# Minibinder variants against an acyltransferase from Pseudomonadota

Target sequence: MQISRSAKLDLTNPRGIHIGDRTLVSFDAAILSHDFVGNRHLDTWIGANCFIGARVVIMPGVRVGDHSVIGAGSVVTRDIPAHSLAMGNPARVVREGIMTARWGIMDPRVLAREGLVLPGTAQPS

Starting binder sequence: GEGEEREELIILILLMLLMQYFEFREMMKEQSSEYRKTIKFFKRYGGPDSKEILRELIREYRDVLRQYRDFKREIRRNFREAIRLLRQQ

Folding the sequences together gives this model.
């Protein structure tokens, strides 16, 4: 797991922030776990092998699935499925079925061999 | 059609790899600068009790540099593969 020193994890509820292995959180990203409007702590989950782009804001209570890439400057207000590229404010899934290496690095090799392998259809080796 | 959609996806992957590279490079510049400043501080102003802290900091700095090298290598590999796939279109 690689987290930029300038990333802002919510210090008012740090135990509510969960980040999976081999995920990268880029500079000035903010990962929130306290809903100040509703004055409550909400667990925020980011999966493994994700790339959280620079200056992304992850709203409290959001779940980002494994192998997902959140484009820089996005504001994530809703859950993002695994294997998804999302961007915008509010963030929208712009591509499904992506693959990533560690740190959420985009991986084209699956596309070259057998086409896109969708989540939930992968077979154990 | 399907060929055009595949080509567009490959181009998107190339753009994302480029953006991922630049974002990680900026992270590395910041982290490297902070490690160098902290190591310099303990070398100049640390007493005998700071020797263990200094060793740990240097080890961490070297690990950060190794991770950066590994990240660049993986980006280049994936970038070349994406270009290869695009040329087969």
């Amino acid at each position: 797991m690689q987290i930029s020193r300038s990333a802002k994890l919510d210090l008012t509820n740090p135990r509510g922030i969960h980040i999976g292995d081999r995920t990268l959180v880029s500079f000035d990203a903010a990962i929130l776990s306290h809903d100040f409007v509703g004055n409550r702590h909400l667990d925020t989950w980011i999966g493994a092998n994700c790339f959280i782009g620079a200056r992304v804001v992850i709203m409290p209570g959001v779940r980002v699935g494994d192998h997902s890439v959140i484009g820089a400057g996005s504001v994530v207000t809703r859950d993002i499925p695994a294997h998804s590229l999302a961007m915008g404010n509010p963030a929208r899934v712009v591509r499904e079925g992506i693959m990533t290496a560690r740190w959420g690095i985009m991986d084209p090799r699956v596309l070259a061999r057998e086409g896109l392998v969708l989540p939930g259809t992968a077979q154990p080796s | 059609g399907e060929g055009e959609e595949r080509e567009e996806l490959i181009i998107l992957i190339l753009l994302m790899l480029l953006m991922q590279y630049f974002e990680f490079r900026e992270m590395m510049k910041e982290q490297s600068s902070e490690y160098r400043k902290t190591i310099k501080f303990f070398k100049r102003y640390g007493g005998p009790d700071s020797k263990e802290i200094l060793r740990e900091l240097i080890r961490e700095y070297r690990d950060v540099l190794r991770q950066y090298r590994d990240f660049k290598r993986e980006i280049r590999r994936n970038f070349r593969e994406a270009i290869r796939l695009l040329r087969q279109q």

Every structure and binding outcome here is computed, and none is measured.

## R6W and E30F

Q: Would R6W with E30F strengthen the binder's grip on the target?

A: No, the predicted grip is far weaker. In the parent sequence, the best design so far, R6 only grazes target L111 and A112, while E30 grazes target S4 and S6. Both first-helix positions become aromatic, and the variant cannot be placed reliably. Such faint contacts do not explain the loss.

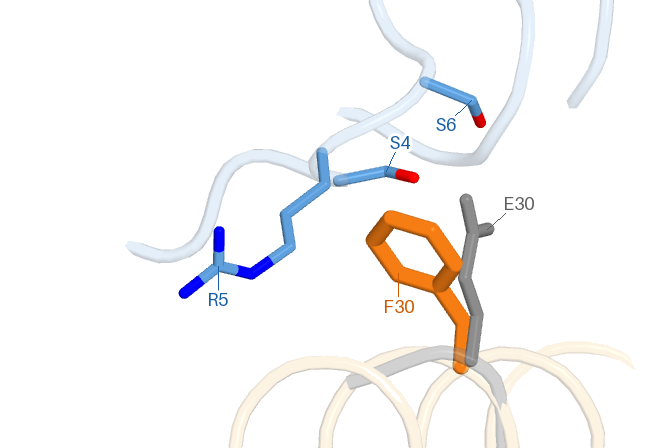
E30F overlaid on the parent's pose near target S4, R5 and S6, with the old side chain gray, the new one orange and target residues blue. Here and below, any dashes link polar atoms that lie close in one sampled model; the text follows the consensus of the predictions, so the two can differ.

## R77Q and A82R

Q: Do R77Q and A82R, on the second helix, help or hurt?

A: They hurt predicted binding badly, leaving no dependable pose. Replacing R77 removes a positive charge near target R109, which seems sensible. But A82 rests against target P108, where a long, charged arginine may not fit.

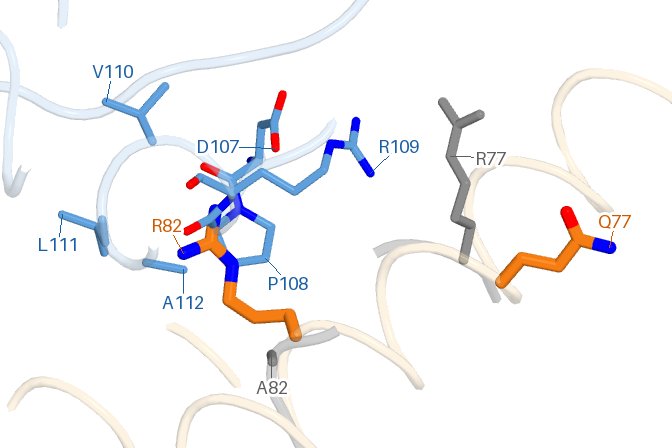
R77Q and A82R overlaid on the parent's pose near target P108 and R109.

## I13Y, M27I, E74D and L85N

Q: Does a variant with I13Y, M27I, E74D and L85N outperform the parent sequence?

A: No, it is predicted to underperform severely, and its position is uncertain. Binder I13 and L85 both lean on target P108, M27 lies against target S4, L24 and F27, and E74 forms a salt bridge with target R102. The replacements reshape hydrophobic contacts and shorten the acid together, so no single cause emerges.

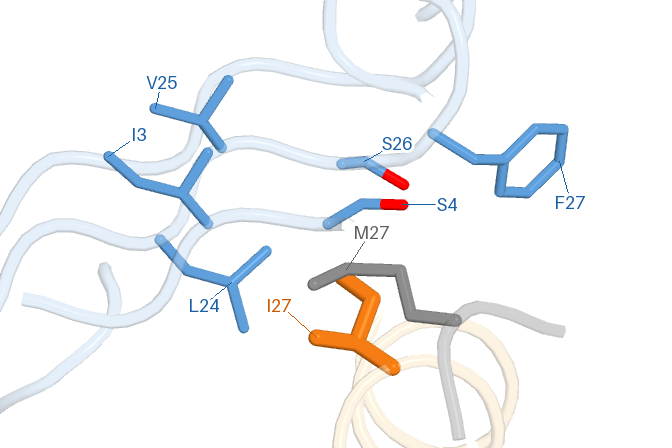
M27I near target S4, L24 and F27.

## E74L and N78M

Q: Would E74L with N78M tighten the grip?

A: No, the modelled grip is much weaker, with no trustworthy pose. Leucine cannot keep E74's salt bridge to target R102, and methionine cannot reproduce N78's hydrogen bonds to target R109 and the M106 backbone. Added hydrophobicity apparently does not compensate.

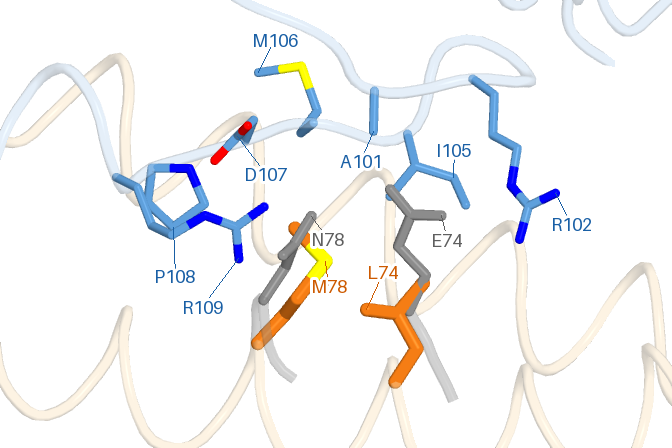
N78M and E74L overlaid on the parent's pose near target R102, M106 and R109.

## E23S, M27R, Q67M and E74L

Q: Do E23S, M27R, Q67M and E74L help or hurt?

A: They hurt greatly in the prediction, which finds no clear placement. Serine probably cannot reach the target's A54 backbone, to which E23 hydrogen-bonds. M27R brings charge toward target L24 and F27, and E74L again gives up the salt bridge. Q67 only brushes target W103.

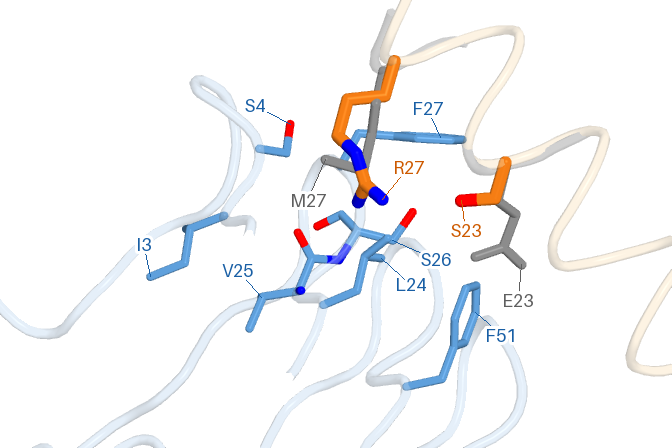
M27R and E23S overlaid on the parent's pose near target L24, F27 and F51.

## Q31D and N78S

Q: Does the Q31D, N78S variant outperform the parent sequence?

A: Yes, it is predicted to bind better, and it becomes the parent sequence. D31 keeps glutamine's contact with target R5 and adds a hydrogen bond to target S4. S78 lets go of target P108 and R109 but still bonds to the M106 backbone, so a small hydroxyl seems sufficient there. Either replacement could account for the gain.

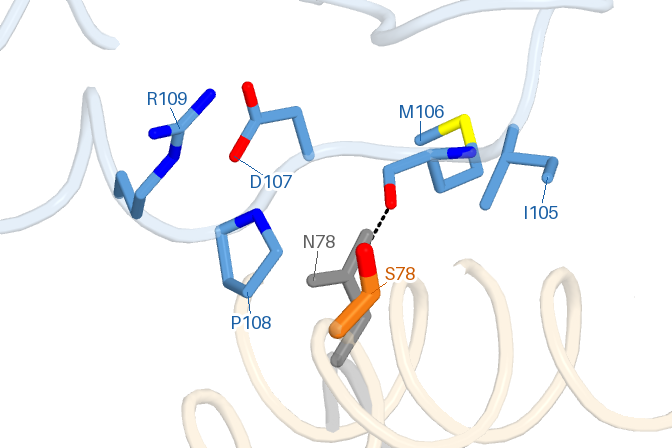
N78S near target M106, P108 and R109.

## Q67F

Q: Would Q67F strengthen the binder's hold?

A: Yes, it strengthens predicted binding and is carried forward. Glutamine merely skims target M1, Q2 and W103, whereas phenylalanine settles against Q2 and W103. This lone replacement earns the credit, probably because its broad ring covers nonpolar surface beside the tryptophan.

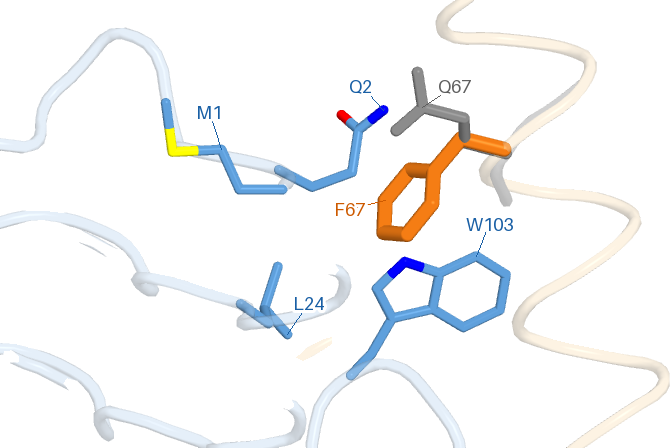
Q67F near target Q2, L24 and W103.

## Q20F, E26K, E74R and E81D

Q: Do Q20F, E26K, E74R and E81D help or hurt?

A: They hurt computed binding sharply, and no convincing pose remains. Q20 hydrogen-bonds to the target backbone at G104 and M106, which a phenyl ring cannot do. E74R sets a positive charge opposite target R102. The other replacements alter side chains touching target F27 and P108, and may also contribute.

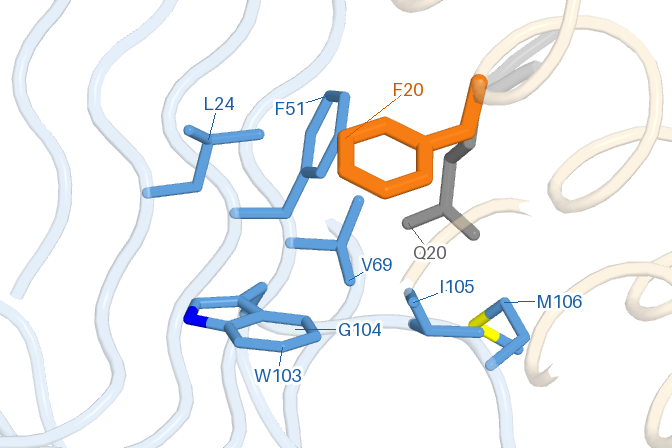
Q20F overlaid on the parent's pose near target F51, G104 and M106.

## L17E

Q: Does the L17E variant outperform the parent sequence?

A: No, it underperforms in predicted binding. Glutamate still touches target M106, as leucine does, but a charge probably sits poorly against that nonpolar side chain. Elsewhere, binder I10 loses target L111, while binder L85 picks up target A112. Keeping a contact does not make it favorable.

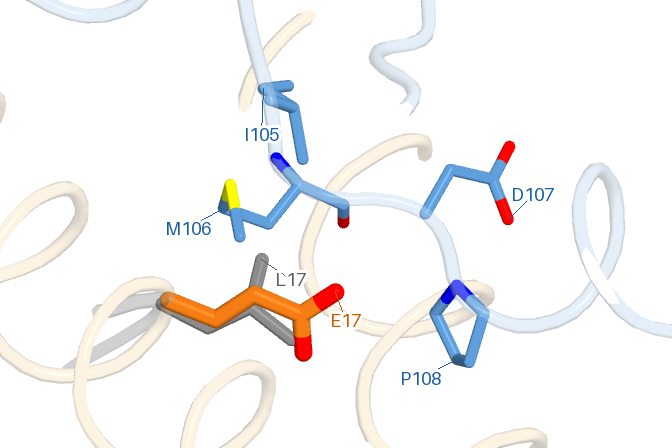
L17E near target M106 and P108.

## D70E and Q88R

Q: Would D70E with Q88R improve the grip?

A: No, predicted binding stays roughly where it is, and neither is adopted. The longer E70 stays against target W103 and reaches target R102 for a salt bridge. That may add little because binder E74 already pairs with this arginine. Position 88 makes no lasting contact before or after.

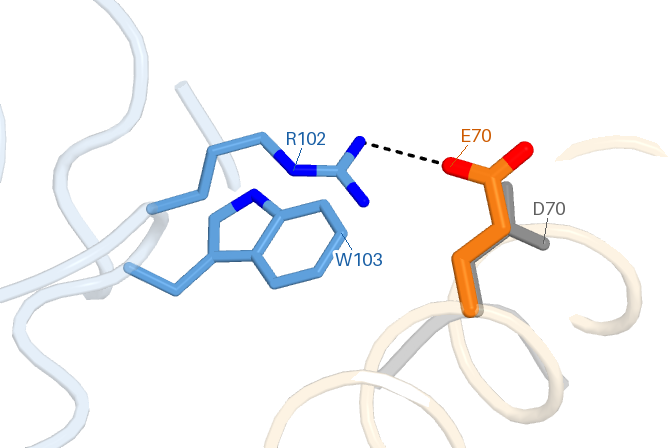
D70E near target R102 and W103.

## R6E and E26Y

Q: Do R6E and E26Y help or hurt?

A: Neither: predicted binding is about the same, so the parent sequence stays. Position 6 grazes target L111 with either charge, and tyrosine lies against target F27 as glutamate does. Binder D31 loses its hydrogen bond to target S4, so that bond may be dispensable, or its loss may mask a gain.

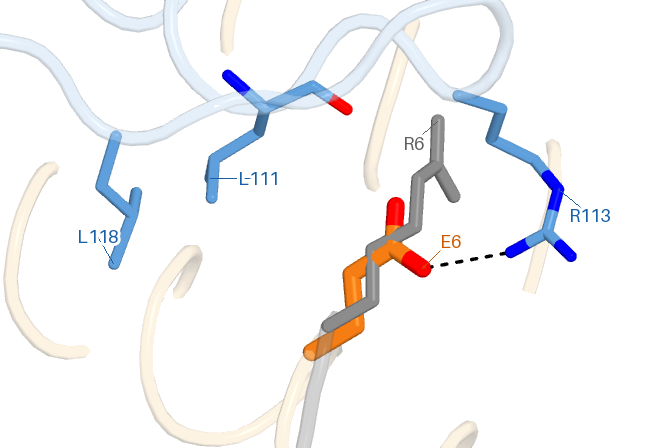
R6E near target L111, R113 and L118.

## L9F, L17N, Y35E and E74K

Q: Does a variant with L9F, L17N, Y35E and E74K outperform the parent sequence?

A: No, it falls far behind in predicted binding and has no reliable pose. L9F adds bulk at target L111, L17N puts a polar group by target M106, and Y35E removes a ring that touches and hydrogen-bonds to target R5. E74K reverses the charge facing target R102. Any of these could be costly.

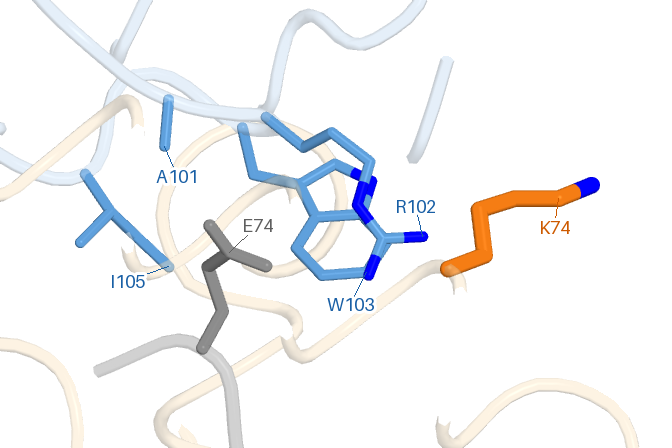
E74K overlaid on the parent's pose near target R102 and I105.

## L17T, E60L, R77H and Q88M

Q: Would L17T, E60L, R77H and Q88M strengthen the grip?

A: No, the expected grip is far weaker, and the placement is doubtful. E60 only brushes target R5, R77 sits near the like charge of target R109, and Q88 has no stable partner. A smaller, more polar threonine against target M106 is a plausible cause, consistent with L17E but not isolated here.

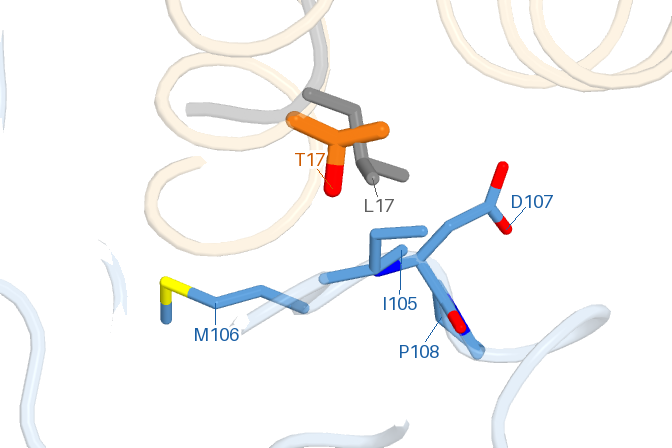
L17T near target M106 and P108.

## R6I, F24V, E30R and Q88R

Q: Do R6I, F24V, E30R and Q88R help or hurt?

A: They help predicted binding, and all enter the parent sequence. In the preceding design, binder F24 and E30 hold no consistent target contacts. V24 now nestles against target L24 and F51, although binder F71 loses target L24. R30 lies along target F27 and forms a salt bridge with target D28, despite the nearby positive charge of target R55. I6 and R88 only graze target P119 or its surroundings. Positions 24 and 30 therefore seem the likelier contributors.

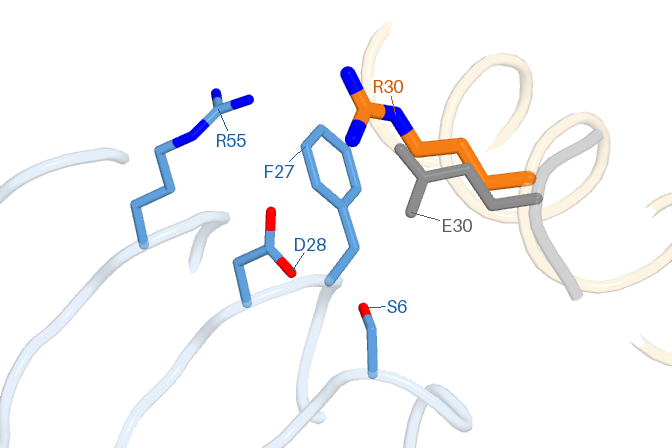
E30R near target F27, D28 and R55.

## M16F, E60S, F67V and A82M

Q: Does a variant with M16F, E60S, F67V and A82M outperform the parent sequence?

A: No, it is predicted to do much worse, without a credible pose. Valine removes the ring that covers target Q2, L24 and W103, and serine forfeits the salt bridge E60 now makes with target R5. The other replacements add bulk where M16 meets target L85 and M106 and where A82 meets target P108.

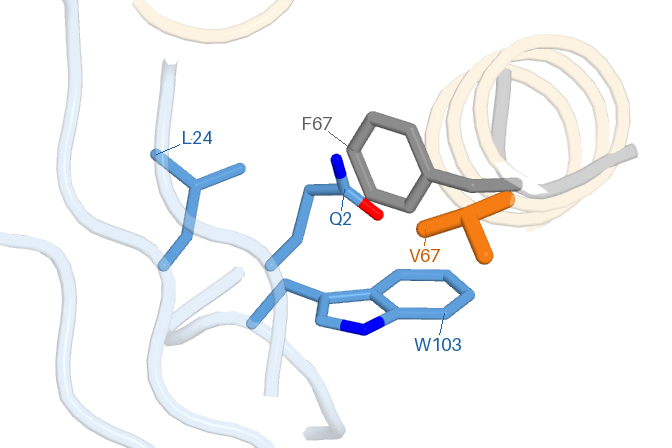
F67V overlaid on the parent's pose near target Q2, L24 and W103.

## L12F and E34S

Q: Would L12F with E34S strengthen the binder's hold?

A: No, the computed hold is far weaker, and the binder's placement is unclear. On the first helix, L12 rests against target R95 and E34 just brushes target R5. The ring may crowd its site, or the lost negative charge may matter; the contacts do not settle it.

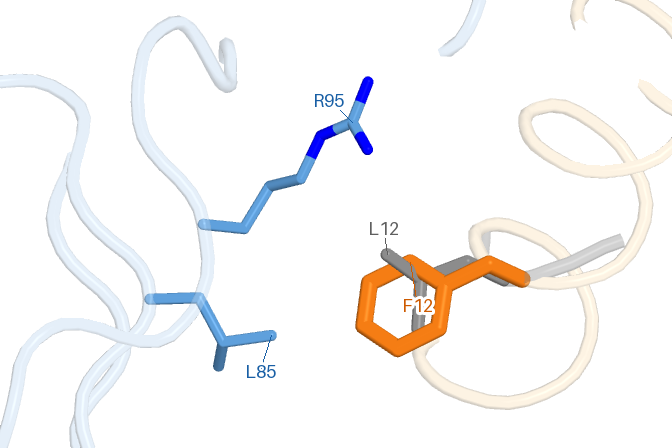
L12F overlaid on the parent's pose near target L85 and R95.

## The resulting design

The best design carries R6I, F24V, E30R, Q31D, Q67F, N78S and Q88R. It is predicted to bind far better than the starting binder, with a confidently modelled interface.

Final binder sequence: GEGEEIEELIILILLMLLMQYFEVREMMKRDSSEYRKTIKFFKRYGGPDSKEILRELIREYRDVLRFYRDFKREIRRSFREAIRLLRRQ

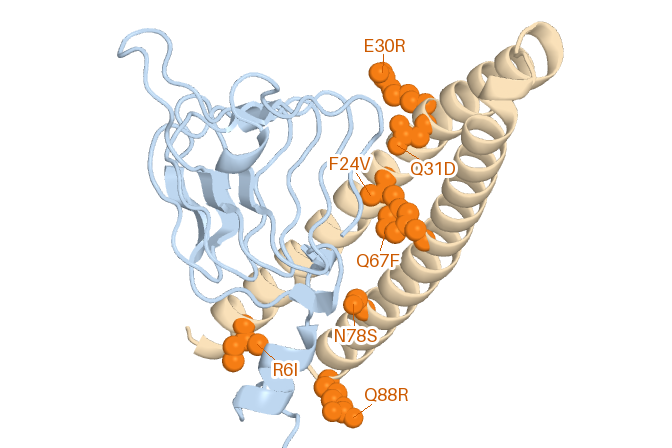
The final complex, with the target pale blue, the binder pale orange and side chains that differ from the start as orange spheres.

## What this target wants

The predictions favor nonpolar side chains along the target stretch from W103 to L111: an aromatic ring at binder position 67 against W103, and leucine at 17 against M106. Single replacements support both choices. Binder I13, M16, F71, I75, A82 and L85 extend this surface, while V24 and M27 cover target L24.

The favored polar groups have specific partners. Binder Q20 and S78 hydrogen-bond to the target's M106 backbone, and E23 to its A54 backbone. Binder E74 pairs with target R102, R30 with target D28, and D31 and E60 engage target R5.

The predictions argue most directly against an acid at binder position 17. They also discourage replacing binder E74, enlarging A82 or removing Q20's amide, although these appear only alongside other replacements.